Designing a helical minibinder against a Nocardioidaceae Cache domain protein

The target is a Cache domain-containing protein from Nocardioidaceae. Its site is made mostly of loops, with aromatic and aliphatic side chains lying among several acidic ones. All structures and binding effects here come from computation, not from laboratory measurement.

Target sequence: MARTSTAPTAPHDPKVAADVEAVIATLGGMVEAAFHVVDQIAGLVARQVGGPGARTRARLAGVEDLAGSYVGDSQHPVRGAGFVAAVGFLVDQPWWLEWFAAGEDGRSHRMVSQTDPDGAGFYDYEFLPWYVVPRDTGHRHVTGPYIDYVCTDDYNMTYTAPVVLEGRFAGVAGADVGVQTAESILMPSLRAASRRVAVVNQQGRVVASNSGRHLCGDLVSDVDVPALWERPSPALHVLPGLPLGVLELGS

Starting binder: SKTKRKIESAYDMFLIFLDYIQKKAVEDGLSEEEVEEYIERNLEKFLALVKKILKRGIENGDDDDD

Predicted complex (target, then binder):
């Protein structure tokens, strides 16, 4: 006898399930496209600075062209990308971001930030989740939606993975997707879904939804989203290993 | 409001920093003065961000549900 179940007569609504699955698939595709960029930068950095010799900014020279090829492509969702060095990793610059972002002209530009700890506006990235979580866990991470005063005063999503050389943390490779771009990518599947759903992070902050009561940056208050992350729920569909998911909202 | 949500998101990052500095103080043996200096610098950054968000909200006519 085959292992096919004859059991539950309780109906599944394939339309509702397929609608939610489409949102999950779109979210997953966007996330993996961003991590593809991250992984390419991580591999380049490992090759360029993994060998013998002083670890200097000069050994990051290939990052500009690689990151720029994505950031400068108007058809690609990534609008920022690069490598952020672990504090003290580079002998000539203890704090350093090799980072490139799309300008208003659609071209890749090097980000300028204050990296002198004594300078006004010093960018202390050592506490930011996109740096800290990969460093401490050894796993990739998605941070956001959040606002970063260095890059923009609007919502961003940052995708990072640790670069580890000879068992030691060298820094993070990363990519940014603005929330407006994320909404544009997600909205066709969100609009087509028959149920109300929201893309949320682990704290319950909304990235995008098909509900007028759940705007980007809103904290979902009618459900305890952090608690749902700890216990399996049919209402929450988590991307494996990431603090991002699709929440089915009540009517 | 959109302005309020942005300020809340900026404040989330400052709270994360406070948790971080507690760990760093223990792990790195930071003095009370070193911890205070880190907090002061990051408070200044947070306030600058809040001011920028508020200014942008005033200029753009933020729509407030409250």
């Amino acid at each position: 006898m085959a292992r096919t179940s004859t059991a539950p007569t309780a109906p599944h609504d394939p339309k509702v399930a397929a609608d939610v699955e489409a949102v999950i698939a779109t979210l997953g595709g966007m996330v993996e496209a961003a991590f593809h960029v991250v992984d390419q930068i991580a591999g380049l950095v490992a090759r360029q600075v993994g060998g013998p010799g002083a670890r200097t900014r000069a050994r990051l020279a290939g990052v500009e062209d690689l990151a720029g090829s994505y950031v400068g492509d108007s058809q690609h969702p990534v609008r920022g990308a690069g490598f952020v060095a672990a504090v003290g990793f580079l002998v000539d610059q203890p704090w350093w971001l090799e980072w490139f972002a799309a300008g208003e002209d659609g071209r890749s530009h090097r980000m300028v930030s204050q990296t002198d700890p004594d300078g006004a506006g010093f960018y202390d990235y050592e506490f930011l989740p996109w740096y800290v979580v990969p460093r401490d866990t050894g796993h990739r991470h998605v941070t956001g939606p959040y606002i970063d005063y260095v890059c923009t005063d609007d919502y961003n999503m940052t995708y990072t993975a640790p670069v580890v050389l000879e068992g030691r943390f060298a820094g993070v490779a990363g990519a940014d997707v603005g929330v407006q771009t994320a909404e544009s990518i997600l909205m066709p599947s969100l609009r087509a879904a028959s149920r109300r759903v929201a893309v949320v992070n682990q704290q319950g902050r909304v990235v995008a939804s098909n509900s007028g009561r759940h705007l980007c940056g809103d904290l979902v208050s009618d459900v305890d989203v952090p608690a749902l992350w700890e216990r399996p729920s049919p209402a929450l569909h988590v991307l494996p290993g990431l603090p991002l998911g699709v929440l089915e909202l009540g009517s | 409001s959109k302005t309020k949500r942005k300020i809340e998101s900026a404040y989330d990052m400052f709270l994360i920093f406070l948790d971080y500095i507690q760990k760093k103080a223990v792990e790195d043996g930071l003095s009370e003065e070193e911890v205070e200096e880190y907090i002061e610098r990051n408070l200044e950054k947070f306030l600058a961000l809040v001011k920028k968000i508020l200014k942008r909200g005033i200029e753009n006519g933020d729509d407030d549900d409250d």

The 66-residue binder faces the site with two helices. Each mutant is compared with the reference, meaning the best design so far. Mutations are always in the binder.

The first mutant combines E8Y and K52V. Glu8 in helix 1 forms a salt bridge with target Arg205, while Lys52 in helix 2 only grazes target Asp153. Per the model, the pair probably impairs recognition of the target, and no reliable binding pose emerges. Tyrosine may be too bulky, or valine poorly suited to an acidic neighborhood, but the effects can't be separated.

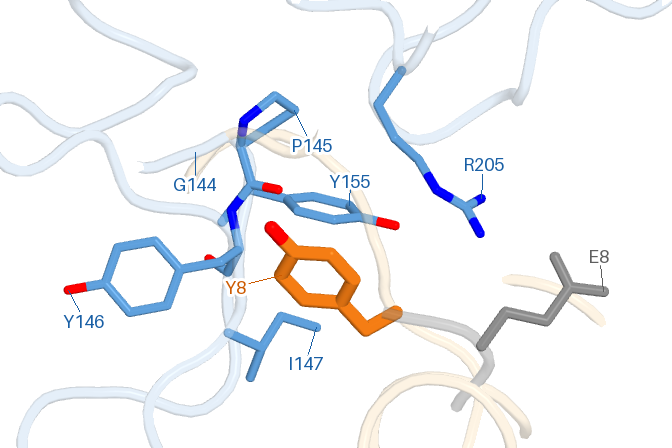
E8Y overlaid on the reference pose near target Tyr146, Tyr155 and Arg205, with the old side chain gray, the new one orange and the target blue. Here and below, any dashes link polar atoms that lie close in one sampled model; the text counts only contacts that most of the models share.

K24Q changes a helix 1 lysine that pairs with target Glu126. Against the reference, it likely loses on predicted binding. The model cannot place this mutant with confidence, perhaps because neutral glutamine gives up a charge attraction that helps the starting interface.

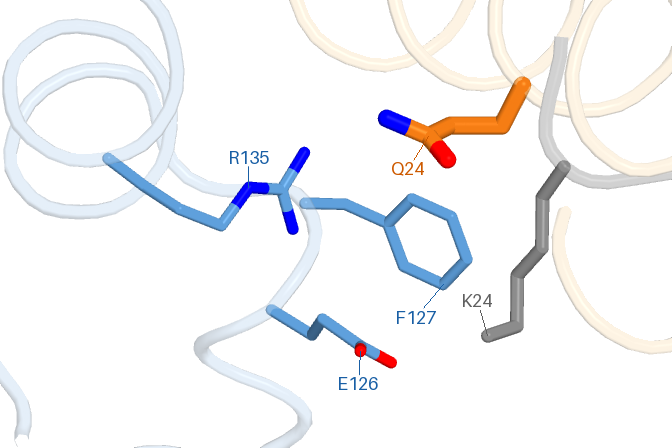
K24Q with target Glu126, Phe127 and Arg135.

Next come D12P and L49P. Asp12 in helix 1 pairs with target Arg205, and Leu49 in helix 2 rests on target Ile147 and Tyr149. Given these mutations, the model would expect diminished binding, and it finds no convincing pose. Proline lacks the amide hydrogen needed for helical hydrogen bonding, so either helix could be distorted.

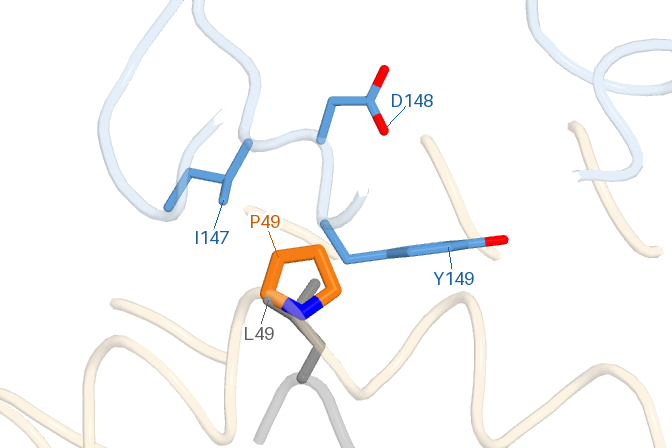
L49P overlaid on the reference pose by target Ile147, Asp148 and Tyr149.

R5F and I16Q both alter helix 1. Arg5 lies against target Leu215, forms a salt bridge with Asp218 and makes a backbone hydrogen bond to Tyr155, while binder Ile16 covers target Pro129. Incorporating both is predicted to reduce affinity, leaving the pose uncertain. Losing the charge, losing the nonpolar contact or adding a ring could each be responsible.

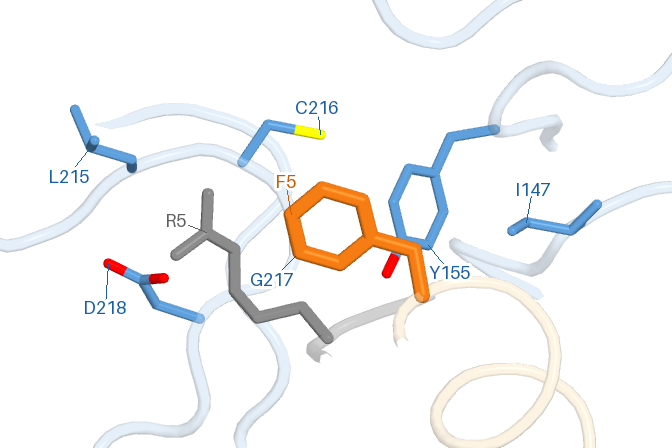
R5F with target Tyr155, Leu215 and Asp218.

D12S changes only the aspartate paired with target Arg205. Per the model, it probably weakens recognition, and no dependable pose is found. Serine is short and uncharged, which suggests that this salt bridge helps anchor helix 1.

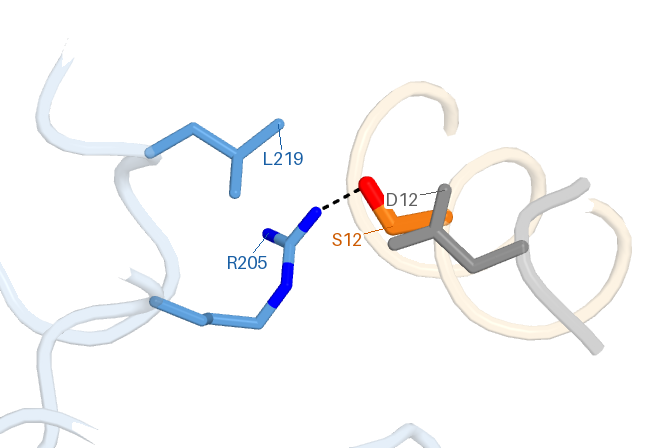
D12S with target Arg205 and Leu219.

K45M replaces a helix 2 lysine that touches target Tyr149 and hydrogen bonds to the Phe122 backbone. Against the reference, it likely wins on computed binding, and it becomes the new reference. Met45 settles against target Tyr123 and Asp124. Binder Arg41 also gains contact with target Phe122 and Asp124, and binder Met13 with target Thr143. Methionine probably suits this aromatic-lined spot because it offers similar reach with no charge to bury.

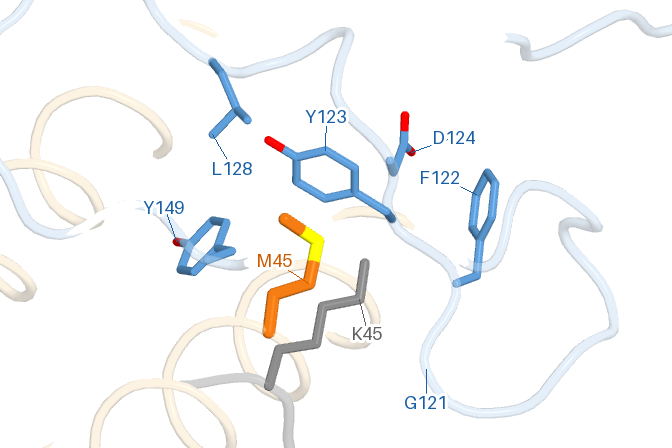
K45M with target Phe122, Tyr123, Asp124 and Tyr149.

R5N shortens the arginine that now lies against target Asp218 and pairs with its charge. Given R5N, the model would expect essentially unaltered binding, so the reference stays. Asn5 hydrogen bonds to Asp218, suggesting that a neutral polar partner can stand in for the salt bridge.

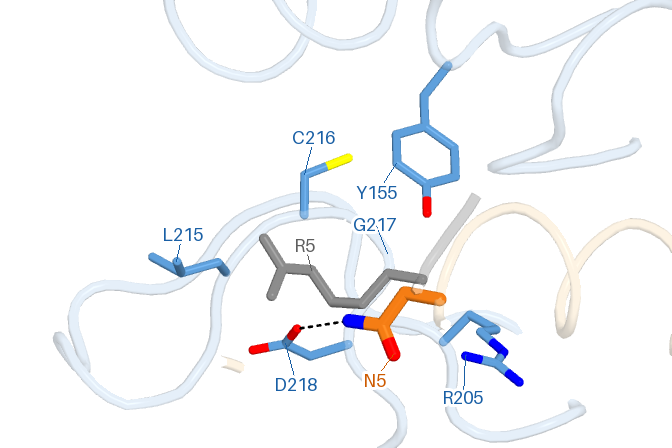
R5N with target Leu215, Cys216 and Asp218.

F46M changes a helix 2 residue with no lasting target contact. Incorporating it is expected to reduce affinity, and it is dropped. Met46 makes no lasting contact either, and binder Ser9 actually gains a hydrogen bond to the target Ile147 backbone. The contacts don't explain the loss, though Phe46 may support the binder's own fold.

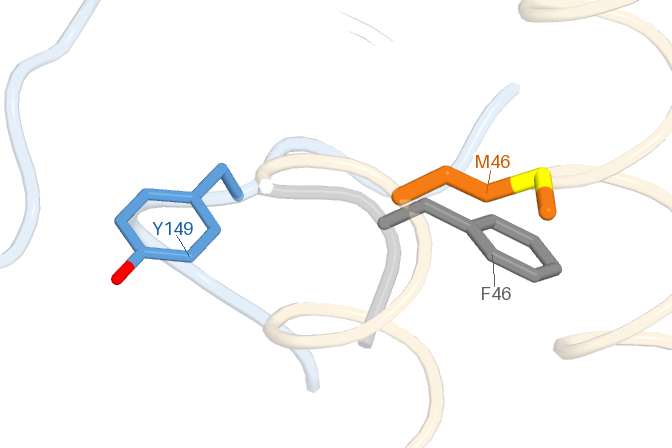
F46M with target Tyr149.

F17W enlarges a helix 1 ring that sits on target Phe127. Per the model, it probably leaves recognition intact, and Phe17 is retained. Trp17 contacts target Leu128 instead, while binder Met45 loses target Asp124 and binder Leu49 loses target Ile147. The larger ring seems to redistribute packing without net gain.

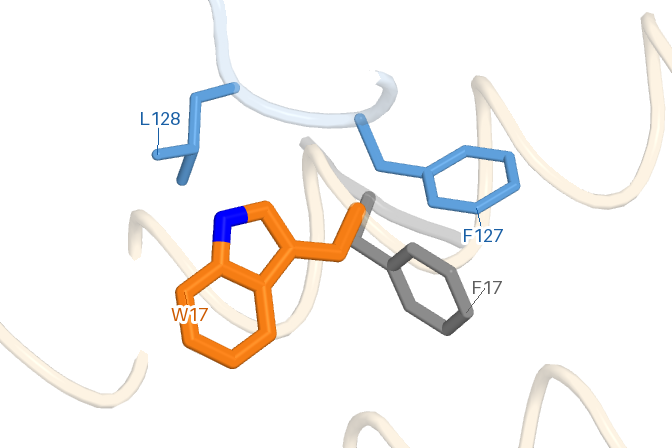
F17W with target Phe127 and Leu128.

Y20N replaces a helix 1 tyrosine currently resting on target Pro129 and Val132. Against the reference, it is predicted to come out ahead on binding, and it is carried forward. Asn20 keeps Val132, touches Phe127 and hydrogen bonds to the Phe127 backbone, although binder Arg41 loses its packing against target Asp124. A short amide plausibly fits this exposed stretch of backbone better than a long ring does.

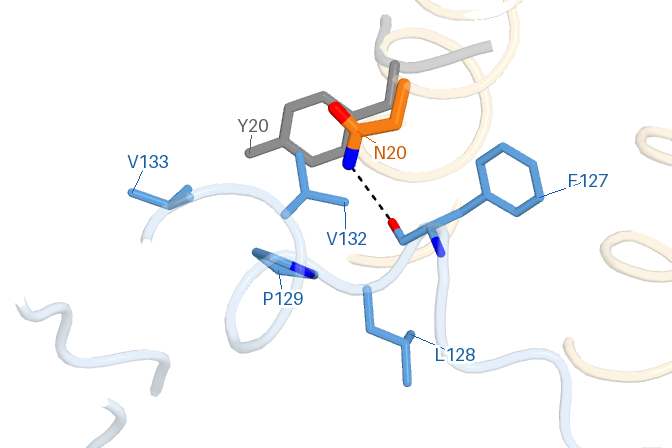
Y20N with target Phe127, Pro129 and Val132.

E8A and R56K each change a salt-bridging residue: Glu8 pairs with target Arg205, and Arg56 in helix 2 with target Asp153. Given both, the model would expect improved binding, making this the reference. Ala8 only brushes Arg205, and Lys56 stays against Asp153. Binder Lys52 gains a hydrogen bond to the target Thr152 backbone and binder Arg41 regains Asp124, while binder Lys24 loses its bridge to target Glu126. Neither mutation can be credited alone, but the Glu8 and Lys24 bridges appear dispensable in this setting.

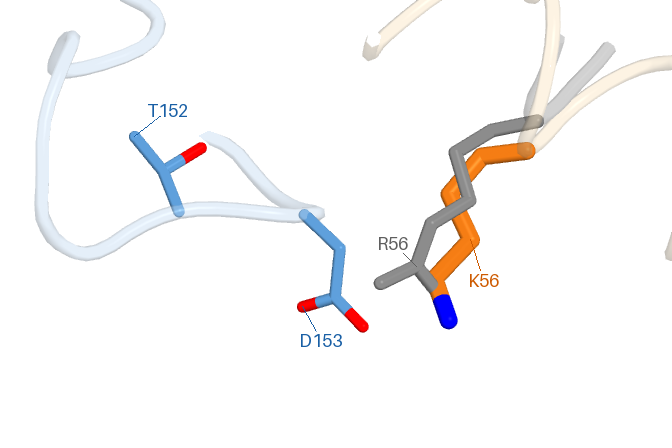
R56K with target Thr152 and Asp153.

F46H returns to the phenylalanine that makes no steady contact with the target. Incorporating histidine is predicted to lower affinity, so Phe46 stays. His46 also stays clear of the target, while binder Arg5 picks up target Leu215 and binder Lys24 pairs with Glu126 again. Those gains don't account for the result. Together with F46M, it suggests that the binder needs a large nonpolar ring here to hold its shape.

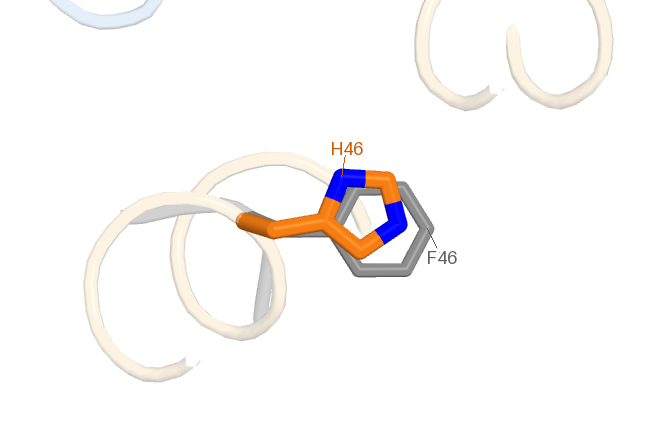
F46H, with no target residue near enough to draw.

F17L and I21E change neighbors on helix 1. Phe17 contacts target Phe127 and Leu128, and Ile21 also leans on Phe127. Per the model, the pair probably impairs recognition severely, with no trustworthy pose. Putting a carboxylate by a nonpolar patch flanked by acidic residues is a plausible cause, though losing the ring may contribute.

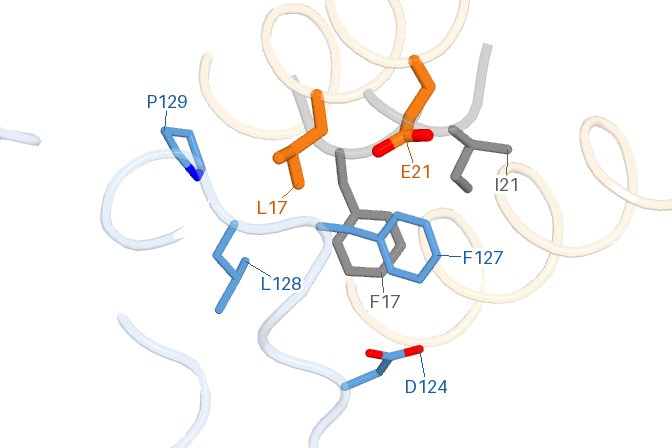
F17L and I21E with target Asp124, Phe127 and Leu128.

S9V and L49A affect both helices. Ser9 lightly touches target Pro145, Ile147, Tyr155 and Gly217, while Leu49 packs against target Ile147 and Tyr149. Against the reference, this mutant likely wins on modelled binding, and both mutations are kept. Val9 nestles among target Tyr146, Tyr155, Arg205 and Gly217, and Ala49 meets Asp148. Binder Arg5 trades its backbone hydrogen bond with target Tyr155 for one to Cys216, adding contact with Leu215 and Gly217. Valine may fill a hollow that serine leaves open, and alanine may let helix 2 sit closer, but neither is tested alone.

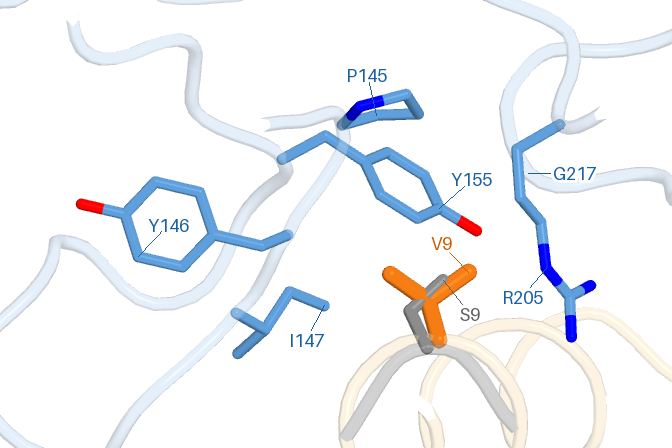
S9V with target Tyr146, Tyr155, Arg205 and Gly217.

F17Y and I21S add hydroxyl groups to the two residues covering target Phe127, of which Phe17 also touches Leu128. Given these, the model would expect about the same binding, and the reference stands. Both still touch Phe127, and Tyr17 hydrogen bonds to target Asp124, but Leu128 loses contact with binder positions 17 and 45. The new bond may offset the lost packing.

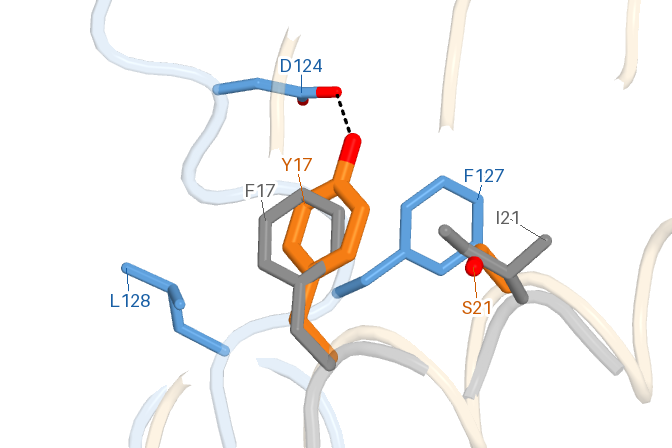
F17Y and I21S with target Asp124, Phe127 and Leu128.

R41K changes a helix 2 arginine that lies against target Phe122 and forms salt bridges with both Asp124 and Glu126. Incorporating lysine is expected to reduce affinity, so Arg41 remains. Lys41 instead hydrogen bonds to the target Pro117 backbone, and binder Met45 loses target Asp124 and Leu128, despite some gains along helix 1. Arginine's broad guanidinium group probably spans the two acids in a way lysine cannot.

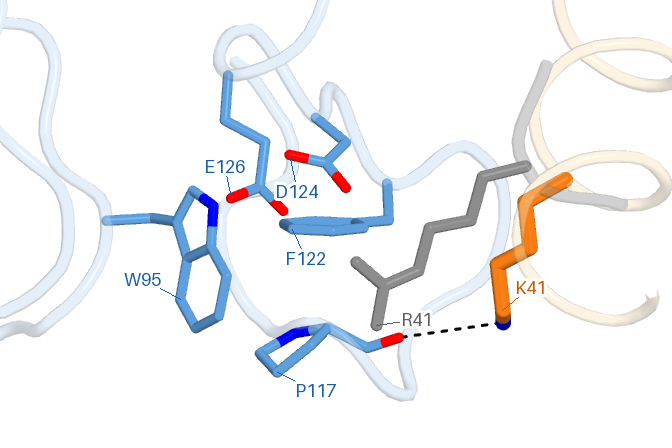
R41K with target Pro117, Phe122, Asp124 and Glu126.

The best design overall carries E8A, S9V, Y20N, K45M, L49A and R56K. It is predicted to bind far better than the starting binder, and its interface is modelled with confidence.

Final binder: SKTKRKIAVAYDMFLIFLDNIQKKAVEDGLSEEEVEEYIERNLEMFLAAVKKILKKGIENGDDDDD

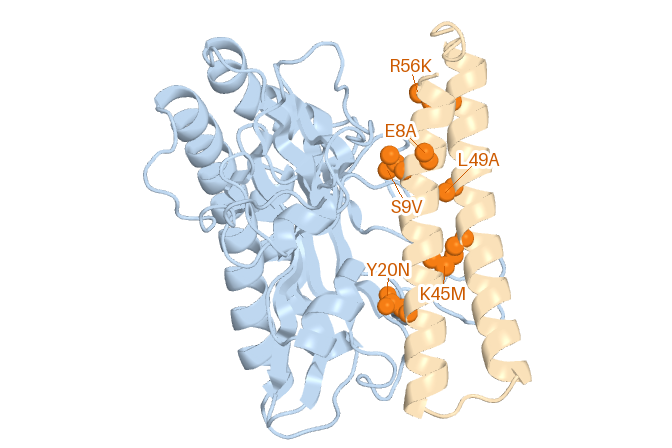
The final complex, with the target pale blue, the binder pale orange and side chains that differ from the start as orange spheres.

For this target, the predictions favor nonpolar packing with a few well-placed polar anchors. On binder helix 1, that means valine at 9 by target Tyr146 and Tyr155, Met13 and Ile16 over target Pro129, and an aromatic ring at 17 by target Phe127 and Leu128. Asp12 pairs with target Arg205, Asn20 reaches the Phe127 backbone, and either arginine or asparagine at 5 serves Asp218.

On helix 2, they favor arginine at 41 for target Asp124 and Glu126, methionine at 45 between target Tyr123, Leu128 and Tyr149, and lysines at 52 and 56 near target Asp153. Alanine works at 8 and 49, at least alongside the accompanying mutations. The computed results argue against helix prolines, removing the charge at 12, combining leucine at 17 with glutamate at 21, and replacing Phe46, even though it makes no steady contact with the target.